Biochemist: A tyrosine on one target helix has several binder side chains gathered around it. What are we looking at?

The target is filamentous hemagglutinin from Gammaproteobacteria, possibly a single domain: MINKVSGEISAYNSATYPKLKHDLAKQNLHNIASQDSRLAAAIKGDNGKVNFGIGNGSREEADRLGKIWVGDGARPISDGTGLVSADGTRVYRFPKEKPNTPAEFTNTGVQANFEILKDGKRVSNGHMDVTK

The 93-residue minibinder that serves as our first baseline is: NDDDDNSPEGKKVLRMAARDEKRFENIFRGMLSYATTSMVIIKTGSGSEAKEAEKELKALLSQVRKMRKEPKKYANLMNLFLNYLEKLIEDFL

The predicted pose of the binder on its target:
Amino acid sequence: MINKVSGEISAYNSATYPKLKHDLAKQNLHNIASQDSRLAAAIKGDNGKVNFGIGNGSREEADRLGKIWVGDGARPISDGTGLVSADGTRVYRFPKEKPNTPAEFTNTGVQANFEILKDGKRVSNGHMDVTK
Amino acid sequence: NDDDDNSPEGKKVLRMAARDEKRFENIFRGMLSYATTSMVIIKTGSGSEAKEAEKELKALLSQVRKMRKEPKKYANLMNLFLNYLEKLIEDFL
């Protein structure tokens, strides 16, 4: 009896946790995307490209959207360049000059970044052009 | 490529994010495992074992409800998980 029920719980946890994690992570991203079209663009991406543009905004707008992007409990990056979400899957990088960013992603040369990470790898990097 | 990708600082950020992601996953799995293990013991244990496990499961539910009253304290994804876990326990009890 105990072995039979233990097998059911092991199968439940093995089958349920990966789908639960995926579904809740997906819901979290939809909640973020619903708050601003530029955040929606950062989540949608551009045909699987890692680097893409998501629009423009002021420094104040970039910081406001960046805080939404990473959510409550986010931690500052030790070198002062941005914030990382508490679950480690999103990074907001503060506006800075981008001399090496291809012109197709920038109109101003100053950008903030909205990144998605998976297993410590950047899989998506939305570039927002920052105006004065 | 973005300069931050190739710098020592950029690589450090990626390592920190990977550690945060792993820690968060362990928290999720731990809470789920604690709840489901208690549920098994309630169904299959002796009378005293089942009563003890029920007290533990009710204590977990109380803690989850307490955490949900402070949603700004936790990451958004954690709040979604806490909502799921609360419902799972309530439906069981």

Structural biologist: That is the target's Tyr17, which meets the binder's first helix, while the binder's third helix lies against target Leu20 and Leu24. Every structure and outcome here is computed rather than measured.

Biochemist: How does the binder fare with Val13→Gln + Thr36→Gln + Leu80→Ser?

Structural biologist: It comes out behind in the prediction. Position 13 loses its packing against target Ile77, position 36 loses its hydrogen bond to target Asn13, and Ser80 hydrogen-bonds to target Asn28, where leucine packed. No single replacement can be blamed.

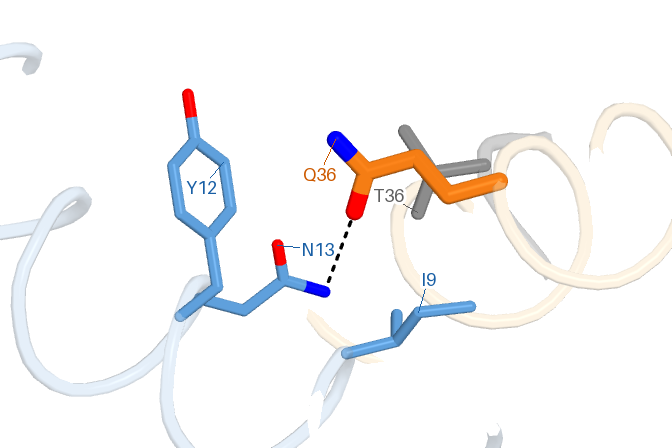
Thr36→Gln near target Ile9, Tyr12 and Asn13, with the old binder overlaid on the new pose, the old side chain gray, the new orange and target residues blue. These views use one predicted model apiece and draw its polar contacts as dashes; only those that persist from model to model count as bonds in the text.

Biochemist: What about Glu21→Arg?

Structural biologist: It is expected to hurt greatly. Glu21 pairs backbones with target Asp87, rests against Thr89 and hydrogen-bonds to the backbone of Asp119. Arginine yields no reliable pose, perhaps because it cannot accept that last bond.

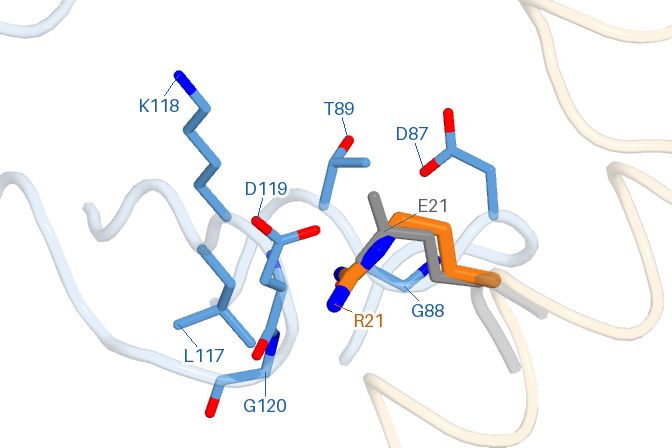
Glu21→Arg beside target Asp87, Thr89 and Asp119.

Biochemist: And Arg29→Leu + Asn76→Asp + Leu80→Tyr?

Structural biologist: That is a poorer predicted binder. In the baseline, Arg29 lies against target Tyr17, Leu80 meets target Gln27 and Asn28, and Asn76 is peripheral. The variant's placement is uncertain, leaving the cause open.

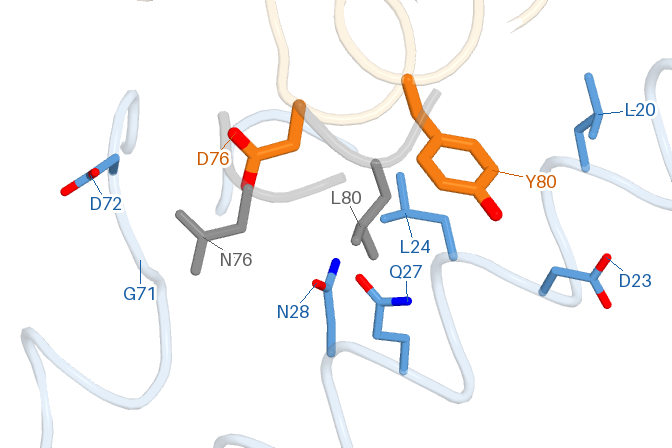
Leu80→Tyr + Asn76→Asp near target Gln27, Asn28 and Asp72.

Biochemist: What does Leu32→Glu do?

Structural biologist: It underperforms badly in silico. Leucine sits against target Tyr17, and glutamate gives no convincing complex. Burying a charge beside that ring probably costs too much.

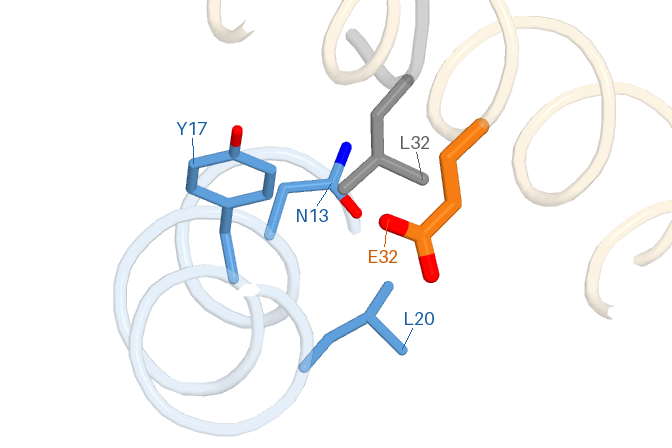
Leu32→Glu with target Asn13, Tyr17 and Leu20.

Biochemist: And Leu77→Tyr, on the third helix?

Structural biologist: It is far less likely to bind, by the model. Leu77 makes a hydrophobic contact with target Leu24. Tyrosine finds no settled pose, possibly being too bulky or polar there.

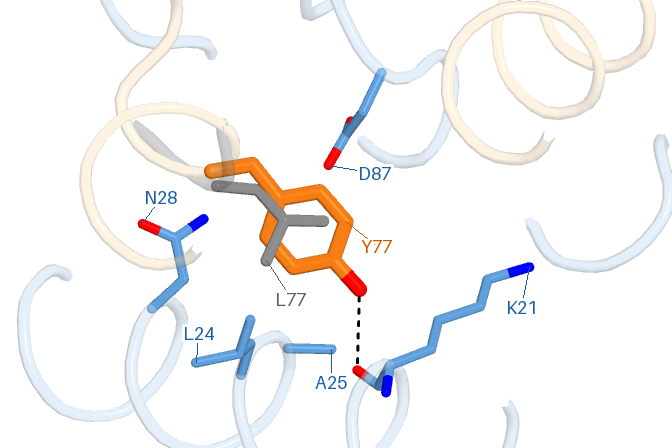
Leu77→Tyr near target Leu24, Ala25 and Asn28.

Biochemist: How about Met16→Phe + Ala17→Gln + Glu21→Lys?

Structural biologist: This step falls far behind in the prediction, without a dependable pose. Met16 only grazes the target, but Ala17 fits against target Gly88 and Glu21 bonds to target loops. Crowding and lost hydrogen bonding could both contribute.

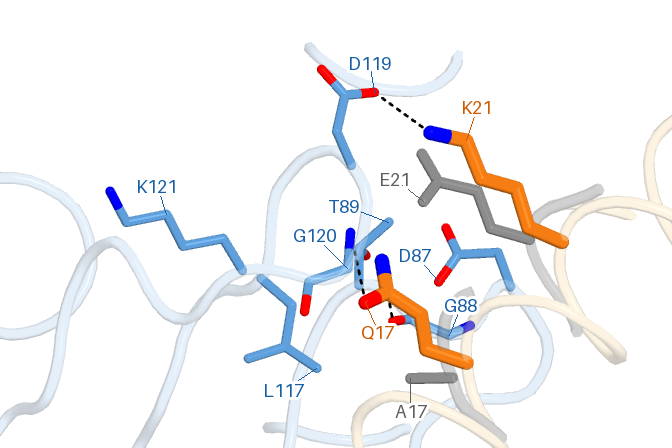
Glu21→Lys + Ala17→Gln by target Asp87, Gly88 and Asp119.

Biochemist: Asp5→His + Ala17→Thr + Leu77→Arg?

Structural biologist: It is a much poorer predicted binder, with uncertain docking. It removes the acid paired with target Arg122, enlarges the residue against target Gly88 and puts a charge where leucine met target Leu24. Any of these might matter.

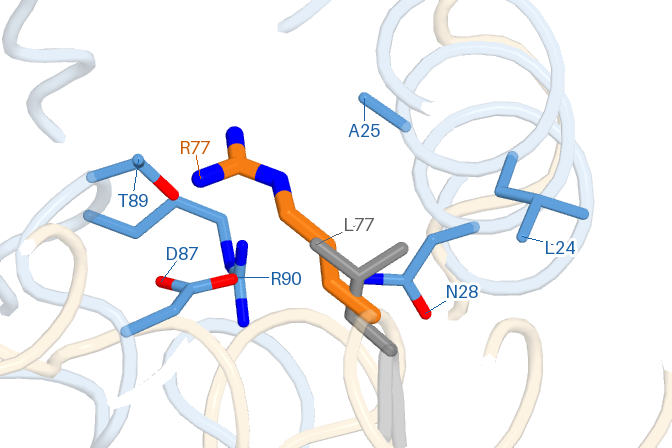
Leu77→Arg, overlaid on the earlier pose, near target Leu24, Ala25 and Asp87.

Biochemist: What happens with Thr44→Glu?

Structural biologist: The prediction is essentially unchanged. Either side chain merely brushes target Val5, so this edge position probably contributes little. The baseline keeps threonine.

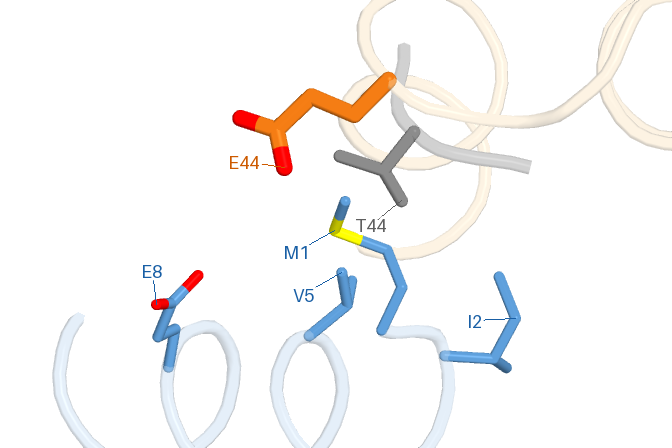
Thr44→Glu near target Met1 and Val5.

Biochemist: And Glu21→Lys by itself?

Structural biologist: It underperforms in silico, though less severely than arginine. A positive charge might seem suited to target Asp87 and Asp119, yet no trustworthy pose emerges. Glutamate's hydrogen bonds are to their backbones, which may matter more than their charges.

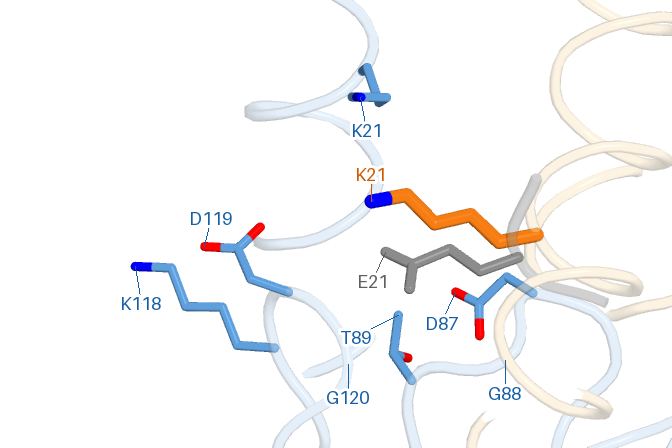
Glu21→Lys among target Asp87, Thr89 and Asp119.

Biochemist: What of Glu9→Lys?

Structural biologist: It comes out level in the prediction and is not kept. Glu9 rests against target Asp79, whereas lysine hardly reaches it, so the opposite charges form no salt bridge.

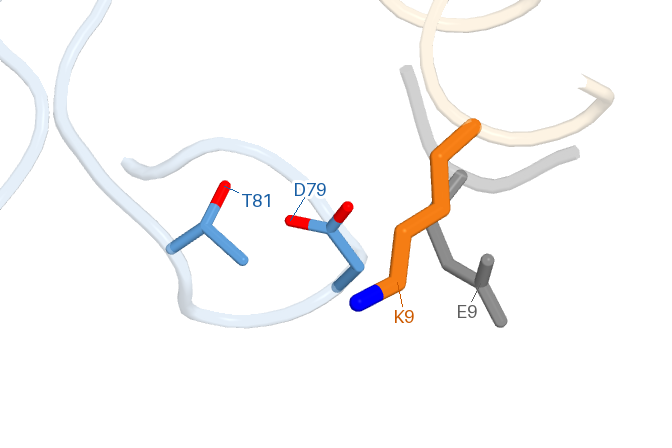
Glu9→Lys beside target Asp79 and Thr81.

Biochemist: Ala17→Ile + Leu32→Lys + Leu80→Ser?

Structural biologist: Together they are expected to hurt severely. The original residues meet target Gly88, Tyr17 and Asn28, respectively, and the variant cannot be placed reliably. The charge at 32 recalls Leu32→Glu, though its share is not isolated.

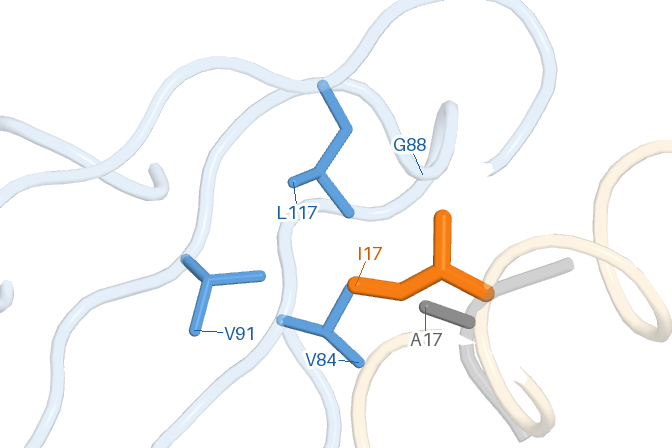
Ala17→Ile with target Val84, Gly88 and Val91.

Biochemist: How does Glu25→Met do?

Structural biologist: It is less likely to bind, by the model. Methionine still touches target Lys21 and makes a backbone hydrogen bond with target Tyr17, but the salt bridge to Lys21 disappears. That suggests the negative charge is useful.

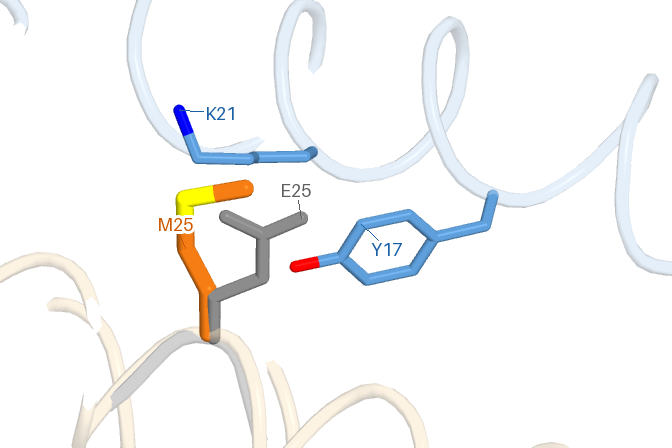
Glu25→Met beside target Tyr17 and Lys21.

Biochemist: And Asp3→His + Val13→Ile + Asp20→Trp?

Structural biologist: That step underperforms heavily in silico. In the baseline, these positions hydrogen-bond to target Asn100, touch Ile77 and form a salt bridge with Arg75. Tryptophan may be hard to accommodate, but without a credible pose that is conjecture.

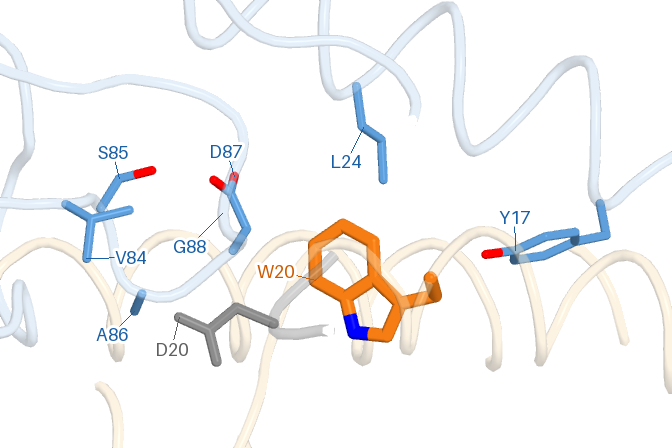
Asp20→Trp, overlaid on the earlier pose, near target Ala86, Asp87 and Gly88.

Biochemist: Glu9→Lys + Lys12→Ser + Glu21→Leu?

Structural biologist: It lands far behind in the prediction, with no clear pose. Glu9→Lys is neutral alone, so suspicion falls on losing the side-chain hydrogen bonds from Lys12 to target Ser78 and from Glu21 to target Asp119.

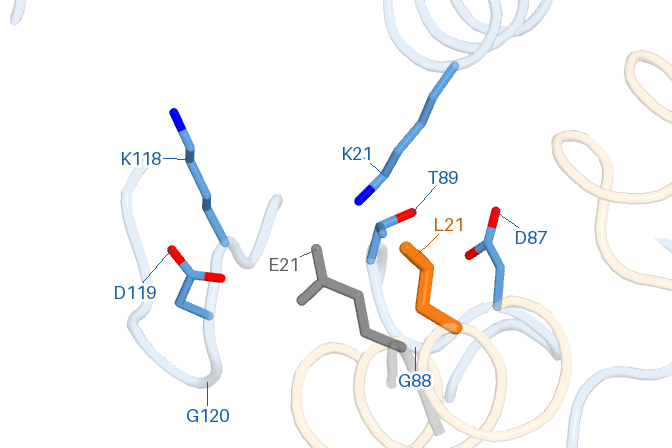
Glu21→Leu, overlaid on the earlier pose, by target Asp87, Thr89 and Asp119.

Biochemist: What about Leu14→Arg?

Structural biologist: It is a far better predicted binder and becomes the baseline. Leucine touches target Leu117 and Gly120, while arginine keeps only Gly120. The binder's Asp2 gains contacts with target Lys96, Lys98 and Asn100, but it also does so with the neutral Thr44→Glu. The contacts do not explain this gain.

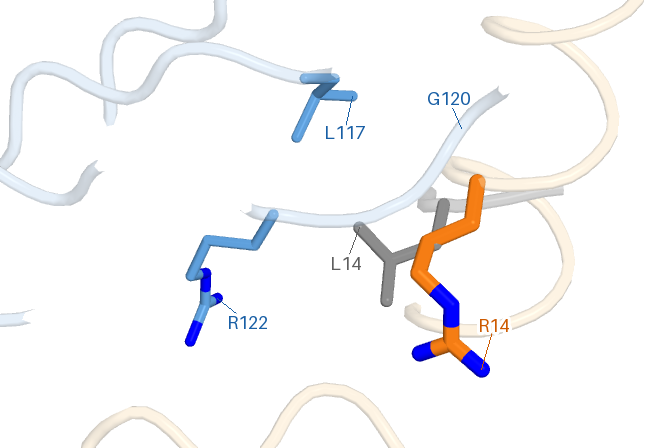
Leu14→Arg near target Leu117, Gly120 and Arg122.

Biochemist: On that baseline, what does Leu32→Phe do?

Structural biologist: It performs about equally in silico, so leucine stays. The ring keeps target Tyr17 and also reaches Tyr12, Asn13, Thr16 and Leu20. The site apparently tolerates a larger hydrophobic group without rewarding it.

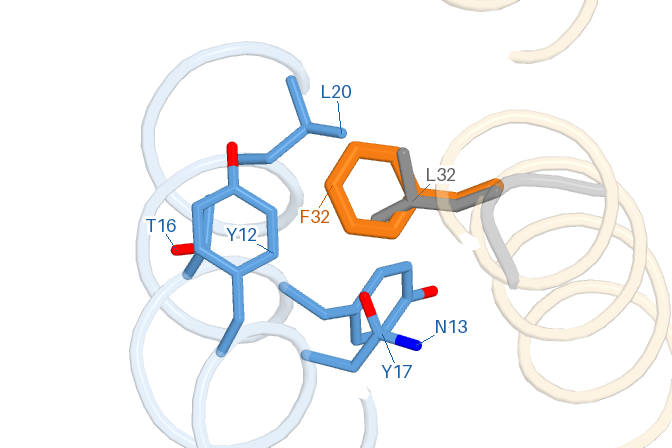
Leu32→Phe among target Tyr12, Asn13, Thr16, Tyr17 and Leu20.

Biochemist: Asp5→Ala + Asp20→Gln + Glu21→Gln?

Structural biologist: It is much less likely to bind, by the model. The pose shifts, position 5 leaves target Arg122, and position 20 loses its salt bridge to target Arg75. Gln21 touches target Asp87 but lacks glutamate's hydrogen bonds. These effects cannot be separated.

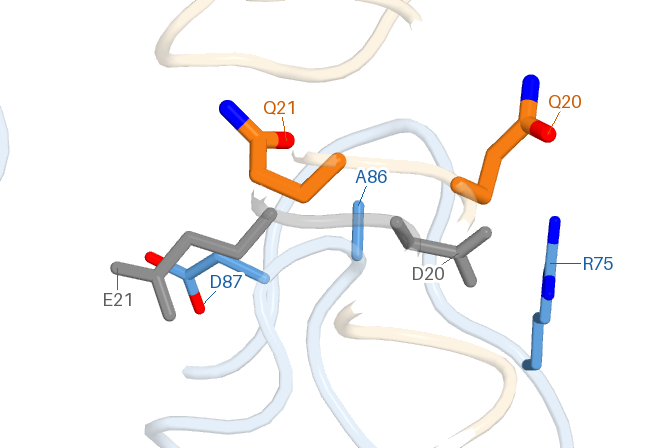
Glu21→Gln + Asp20→Gln near target Arg75, Ala86 and Asp87, with the old binder overlaid on the new pose.

Biochemist: And Asp20→Asn + Arg29→Leu + Phe81→Leu?

Structural biologist: These are expected to hurt a great deal. Both leucines retain their predecessors' partners, while Asn20 trades the salt bridge with target Arg75 for a hydrogen bond to the backbone of target Ala86. The lost charge is a plausible but unproven cause.

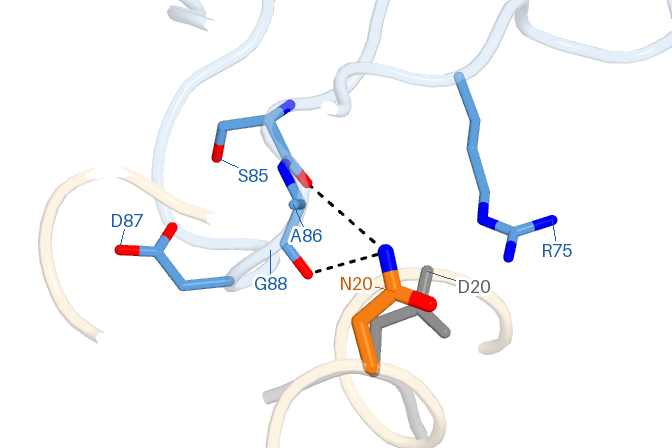
Asp20→Asn beside target Arg75, Ala86 and Asp87.

Biochemist: How about Phe24→Thr + Glu25→Asp + Phe28→Met?

Structural biologist: It outperforms the baseline in silico and is carried forward. Thr24 still touches target Asp87, and Met28 stays against target Tyr17. Asp25 keeps the salt bridge to target Lys21 and adds hydrogen bonding to Tyr17. That may help, but the credit belongs to the set.

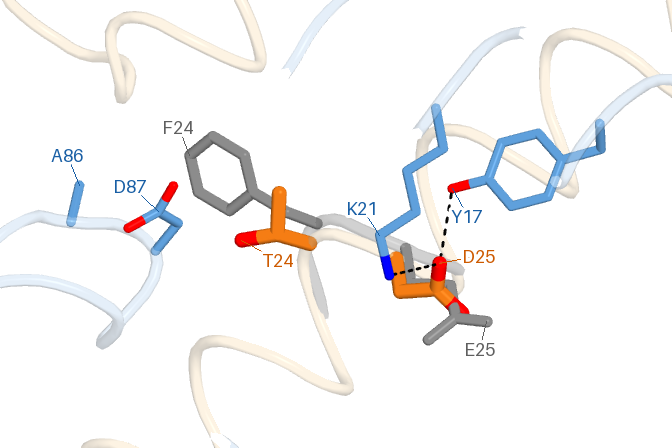
Glu25→Asp + Phe24→Thr with target Tyr17, Lys21, Ala86 and Asp87.

Biochemist: Which design ranks highest overall?

Structural biologist: The one carrying Leu14→Arg + Phe24→Thr + Glu25→Asp + Phe28→Met. It is a far better predicted binder than the start, with a confidently modelled interface.

Its sequence is: NDDDDNSPEGKKVRRMAARDEKRTDNIMRGMLSYATTSMVIIKTGSGSEAKEAEKELKALLSQVRKMRKEPKKYANLMNLFLNYLEKLIEDFL

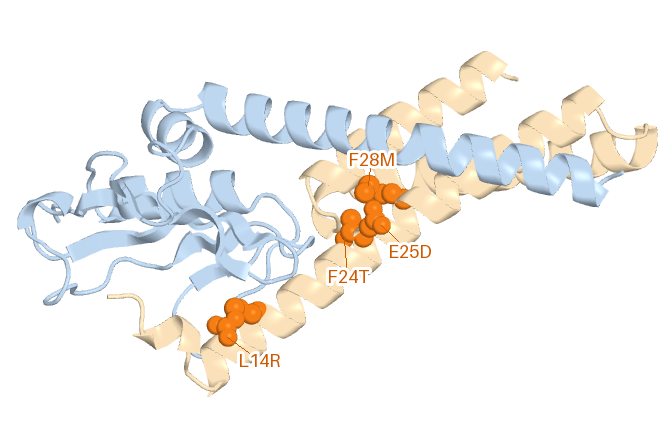
The whole final complex, with the target pale blue, the binder pale orange and side chains that differ from the start as orange spheres.

Biochemist: So what does this target want from a binder?

Structural biologist: Along the target's helices, the predictions favor a hydrophobic residue at binder position 32, leucine or phenylalanine, against Tyr17, and leucine at 77 against Leu24. They also favor an acid at 25 to pair with target Lys21, best seen as aspartate alongside the binder's Thr24 and Met28.

At the target's loops, they favor glutamate at binder position 21 for hydrogen bonding to the backbone, and arginine over leucine at 14, for unclear reasons. Keeping the binder's small Ala17, acidic Asp20 and hydrophobic Leu80 looks prudent, though that evidence comes only from combined replacements.

They argue against a positive charge at 21, a charge at 32, tyrosine at 77 and losing the acid at 25. Positions 9 and 44 tolerate the charge changes tried, with no predicted gain.